# Pairing a minibinder with the edge of a PepSY domain

The starting design is a 65-residue minibinder that lays its third strand along a strand of its target, a PepSY domain-containing protein from Stappiaceae. All structures and outcomes here are computed predictions, and none comes from an assay.

Target: MTHSKTCRSVQTGLLASSILIGTGAVAIAQIQTGDTVGTSVSQIAHKLETSGYDIREIEVKNNRIEVDVLLDGTKLEIKVDPRSGEVIRVEID

Starting design: QNFFFSYEQKQIAISNLEKMGFTDITPEEDGDTFIFEATRNGKRYFVKADKDGNIKAFQEESKLQ

Binder K56, F58 and E60 make backbone hydrogen bonds with target V60, I58 and R56, respectively. The F58 ring lies against target V41, A45, I55 and I58. On the target's helix, binder M20 touches V41 and S42, and binder R40 forms a salt bridge with E49. Every substitution is in the binder, and each variant is built from and compared with the best design so far.

## Strand 3 and its flanks

If we introduce A57L, should we expect the binder to improve?

Result: No, expect no meaningful change. Alanine touches target E59, and leucine also reaches target E57, while binder K43 gains a hydrogen bond to the backbone of target I55. Charged glutamates probably offer a hydrophobic side chain little reward. A57 stays.

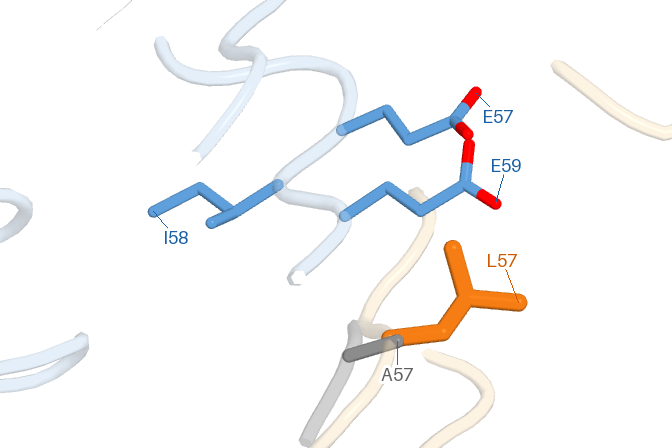
A57L with target E57, I58 and E59; close-ups show old side chains in gray, new ones in orange and target residues in blue. Only one of the repeated predictions is pictured each time, with dashes for its possible hydrogen bonds; the description keeps to bonds found in a majority of the models.

Does K63R strengthen predicted binding?

Result: No, it stays about the same. The lysine, in the binder's tail, forms salt bridges with target E57 and D68. Arginine loses both and sits near the like charges of target R56 and K75, so those bridges apparently contribute little. K63 stays.

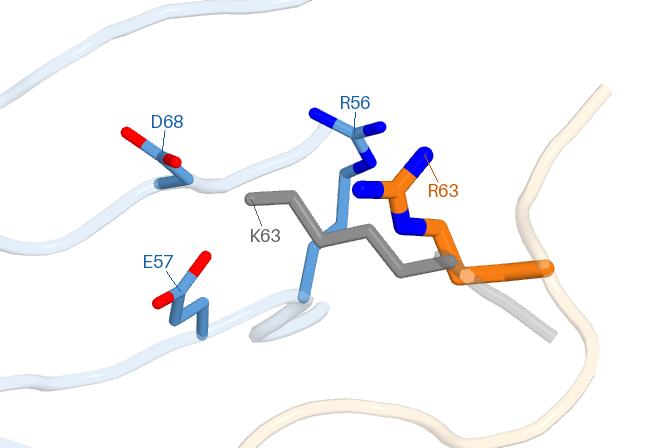
K63R with target R56, E57 and D68.

Could Y45F weaken the interaction?

Result: Unlikely; it is predicted to strengthen it. The tyrosine on strand 2 hydrogen-bonds to the backbone of target I55, whereas phenylalanine, lacking the hydroxyl, only grazes target I55 and R56. The contacts do not explain the gain. Y45F is carried forward.

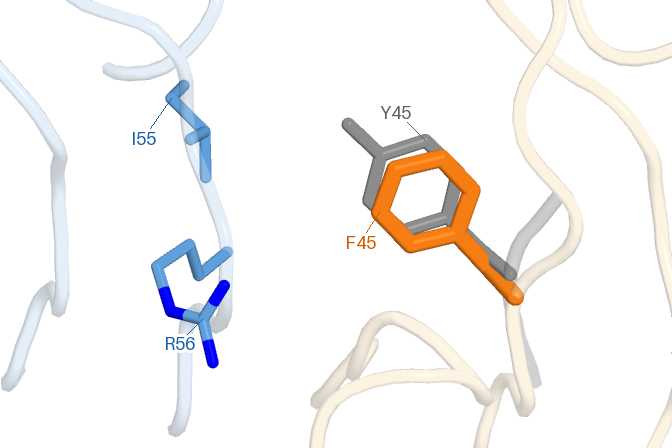
Y45F with target I55 and R56.

## Helix 1 and the sheet

Does the M20H + N41H + K43Y + I55L variant bind more tightly than the best design so far?

Result: No, it is predicted to bind far less tightly. Beforehand, binder M20 rests on target V41 and S42, binder N41 hydrogen-bonds to target E49, and the other two make only glancing contact. The variant has no reliable placement on the target, so we cannot trace the cause. It is dropped.

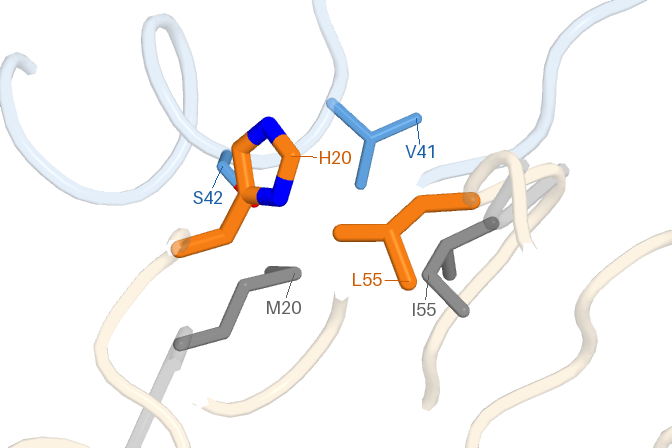
M20H and I55L with target V41 and S42.

Is E18K + F34M + K56R + Q59N a good idea or a bad one for binding?

Result: A good idea; predicted affinity rises. Binder positions 18 and 34 have no lasting target contact before or after. Arginine at 56 keeps lysine's backbone bond and packing with target V60. The shorter asparagine at 59 still touches target E57 but loses a hydrogen bond to it, and binder K43 gains a salt bridge with target D54. No single substitution can take the credit, and all four are carried forward.

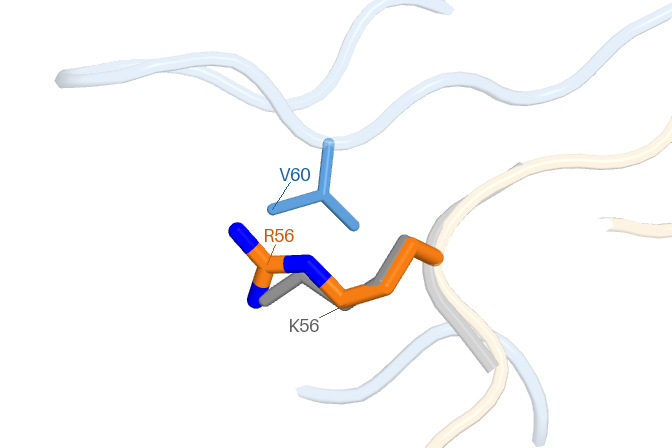
K56R with target V60.

If we introduce N41V + R56Y + N59E + E60N, should we expect an improvement?

Result: No, expect a large decline. Valine cannot make N41's hydrogen bond to target E49, and glutamate at 59 brings a negative charge beside target E57. Binder positions 56 and 60 keep their backbone bonds, but binder K43 loses one it has been making to target I55. Lost bonds and repulsion may share the blame. The variant is dropped.

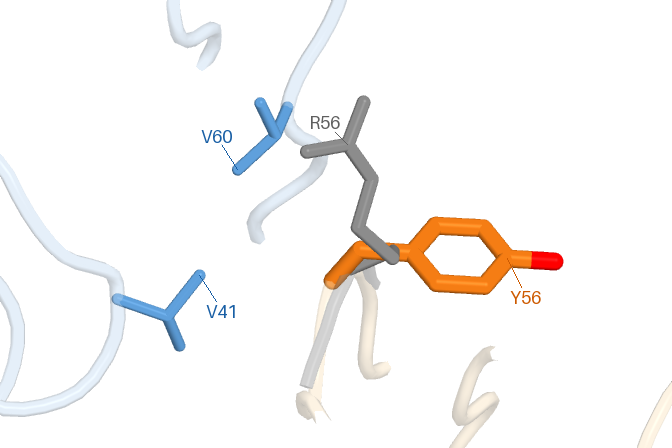
R56Y with target V41 and V60.

Does M20R + R40H + F58W + N59H strengthen predicted binding?

Result: No, it gets far weaker. Arginine at 20 hydrogen-bonds to target S42 but leaves hydrophobic V41. Histidine at 40 turns the salt bridge with target E49 into a hydrogen bond, and binder N41 loses its bond there. Tryptophan adds contact with target A45, and histidine at 59 bonds to target E57. These gains seem not to offset the losses, and none of the four is kept.

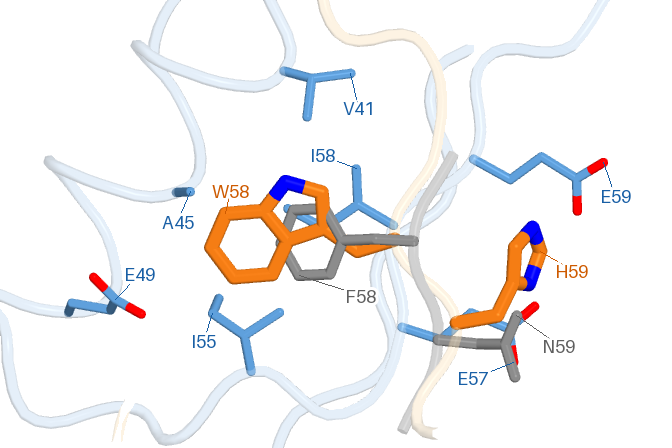
F58W and N59H with target V41, A45, E49, I55, E57, I58 and E59.

## Helix 1 and the tail

Could I12K weaken the interaction?

Result: Unlikely; it is predicted to stay similar. Neither side chain at this helix position makes sustained contact with the target, which may be why the added charge goes unnoticed. I12 stays.

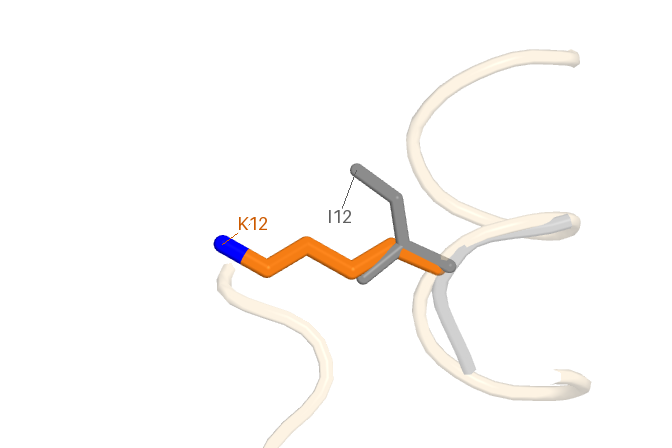
I12K, with no target residue near enough to draw.

Does the K63E variant bind more tightly than the best design so far?

Result: No, about as tightly in the prediction. By now K63 has no persistent target contact, and glutamate finds none either. Together with K63R, this suggests that charge here matters little. K63 stays.

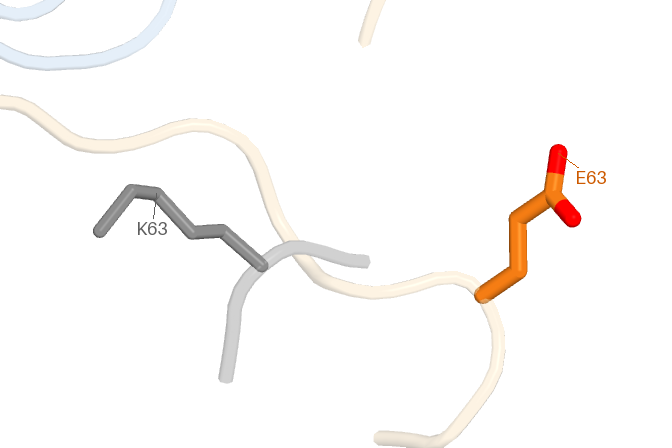
K63E, with the old binder overlaid on the new pose and no target residue near enough to draw.

## Along the paired strands

Is F58L a good idea or a bad one for binding?

Result: Neither; predicted binding holds steady. Leucine gives up target I55 but still touches target V41 and I58 and keeps the backbone bond, while binder E60 gains contact with target R56. A smaller hydrophobic side chain seems sufficient for this patch. F58 stays.

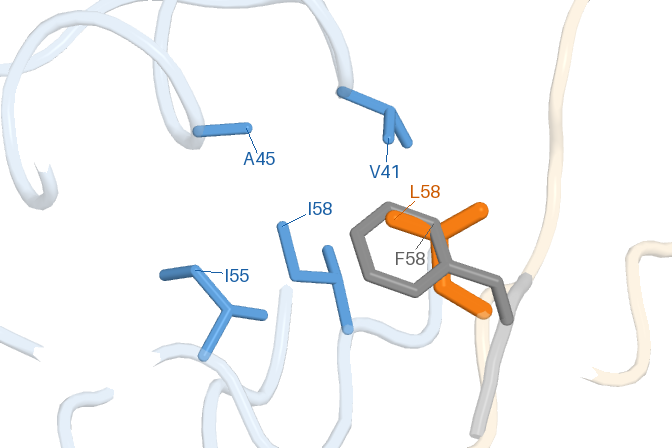
F58L with target V41, A45, I55 and I58.

If we introduce M20Q + K43R + N59V + E60N, should we expect an improvement?

Result: No, expect a large decline. Glutamine at 20 trades contact with target V41 for a hydrogen bond to S42. Arginine at 43 keeps the salt bridge with target D54 but loses the bond to target I55. Valine at 59 still touches target E57, and asparagine at 60 still pairs with target R56. The lost contacts are plausible causes, though neither is isolated. The variant is dropped.

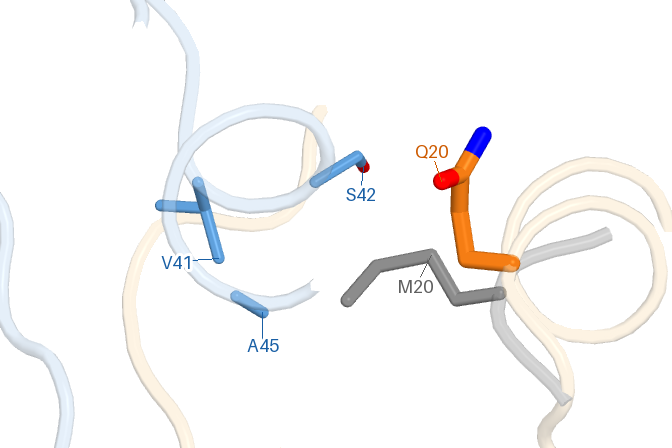
M20Q with target V41, S42 and A45.

Does E60A strengthen predicted binding?

Result: No, it gets weaker. The backbone bond to target R56 survives, but binder K43 loses its bond to target I55. Glutamate may help through general attraction to the arginine, although no salt bridge is seen. E60 stays.

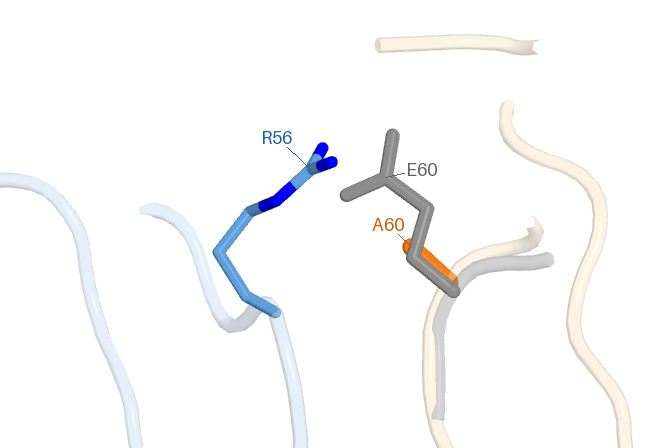
E60A with target R56.

## Against the target's helix

Could R40K weaken the interaction?

Result: Unlikely; it is predicted to strengthen it. Both side chains reach from strand 1 to form a salt bridge with target E49, and with lysine, binder F58 regains contact with target A45. Perhaps the slimmer side chain lets the ring settle closer. R40K is carried forward.

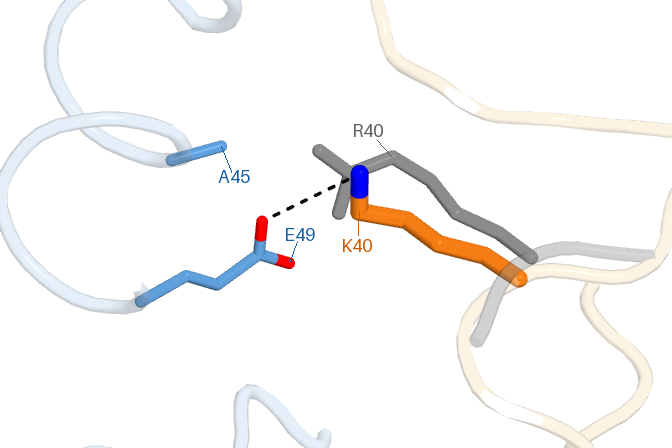
R40K with target A45 and E49.

Does the M20F variant bind more tightly than the best design so far?

Result: No, it is predicted to bind far less tightly. The ring keeps methionine's contacts with target V41 and S42 and adds A45. However, binder F58 loses A45, and binder K43 loses its bond to target I55. A rigid ring may crowd a spot that flexible methionine fits. M20 stays.

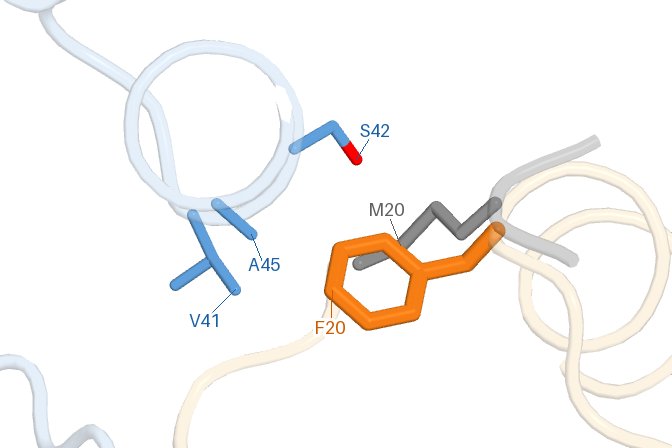
M20F with target V41, S42 and A45.

Is K40S a good idea or a bad one for binding?

Result: A bad idea; predicted binding drops sharply. Short, uncharged serine loses the salt bridge with target E49, and the binder shifts. New contacts appear, including binder F22 with target V41 and binder N41 with target H46, but binder K43 loses its bond to target I55 and binder I55 leaves target V41. The bridge probably helps hold the binder in position. K40 stays.

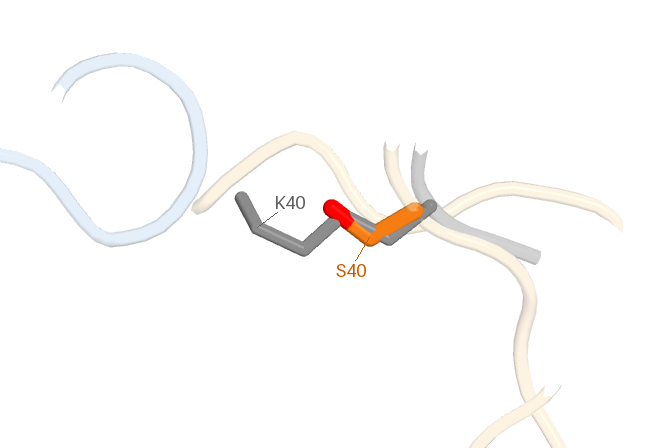
K40S, with the old binder overlaid on the new pose and no target residue near enough to draw.

If we introduce M20I + R56K + F58Y + E60K, should we expect an improvement?

Result: No, expect a decline. Isoleucine at 20 loses target V41, tyrosine at 58 loses target A45, and binder K43 again loses its bond to target I55. The strands stay paired, though lysine at 60 now lies against positively charged target R56. Poorer packing and like charges could both contribute. The variant is dropped.

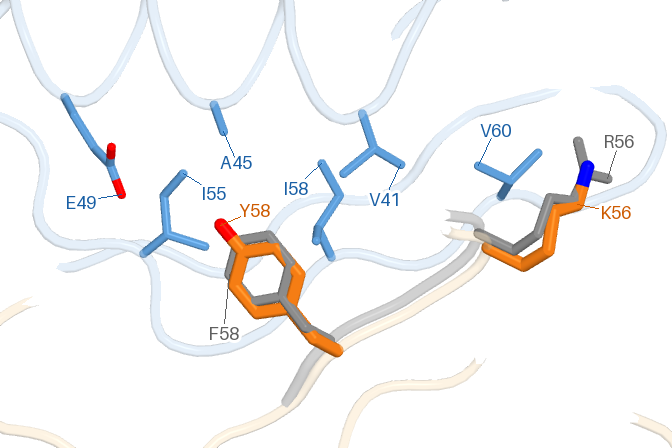
F58Y and R56K with target V41, A45, E49, I55, I58 and V60.

## What this target wants

The best design overall carries E18K + F34M + R40K + Y45F + K56R + Q59N. It is predicted to bind far better than the start, with a confidently modelled interface.

Final design: QNFFFSYEQKQIAISNLKKMGFTDITPEEDGDTMIFEATKNGKRFFVKADKDGNIRAFNEESKLQ

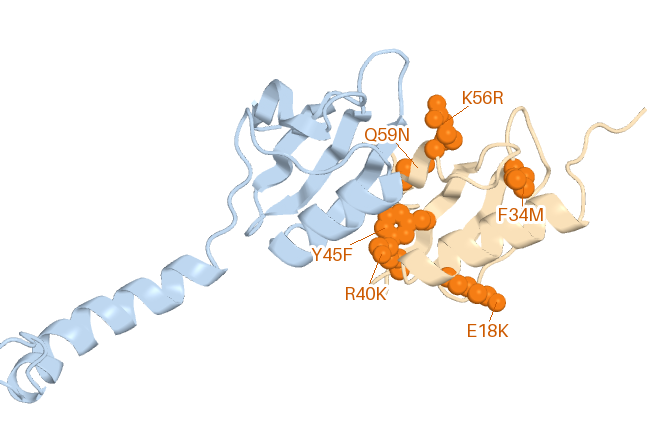
The final complex, with the target in pale blue, the binder in pale orange and side chains that differ from the start as orange spheres.

The predictions favor a strand whose positions 56, 58 and 60 pair with the backbone of target V60, I58 and R56. Binder position 58 suits phenylalanine or leucine against target V41 and I58, and position 60 does best as glutamate. Beside the strand, they favor phenylalanine over tyrosine at binder position 45. They also appear to favor binder K43 bonding to target I55, a link that many weaker variants lose.

Against the target's helix, the predictions favor a long, positive side chain at binder position 40 to meet E49, preferably lysine, and methionine at 20 to cover V41. Every variant replacing that methionine fares worse, though only phenylalanine is tried alone. The changes tried at binder positions 12, 57 and 63 make little difference.

The predictions argue against a bulky ring at 20, a short neutral residue at 40 and, less certainly, like charges facing target R56 or E57. An extra contact is no guarantee of improvement, particularly when a neighbor loses one.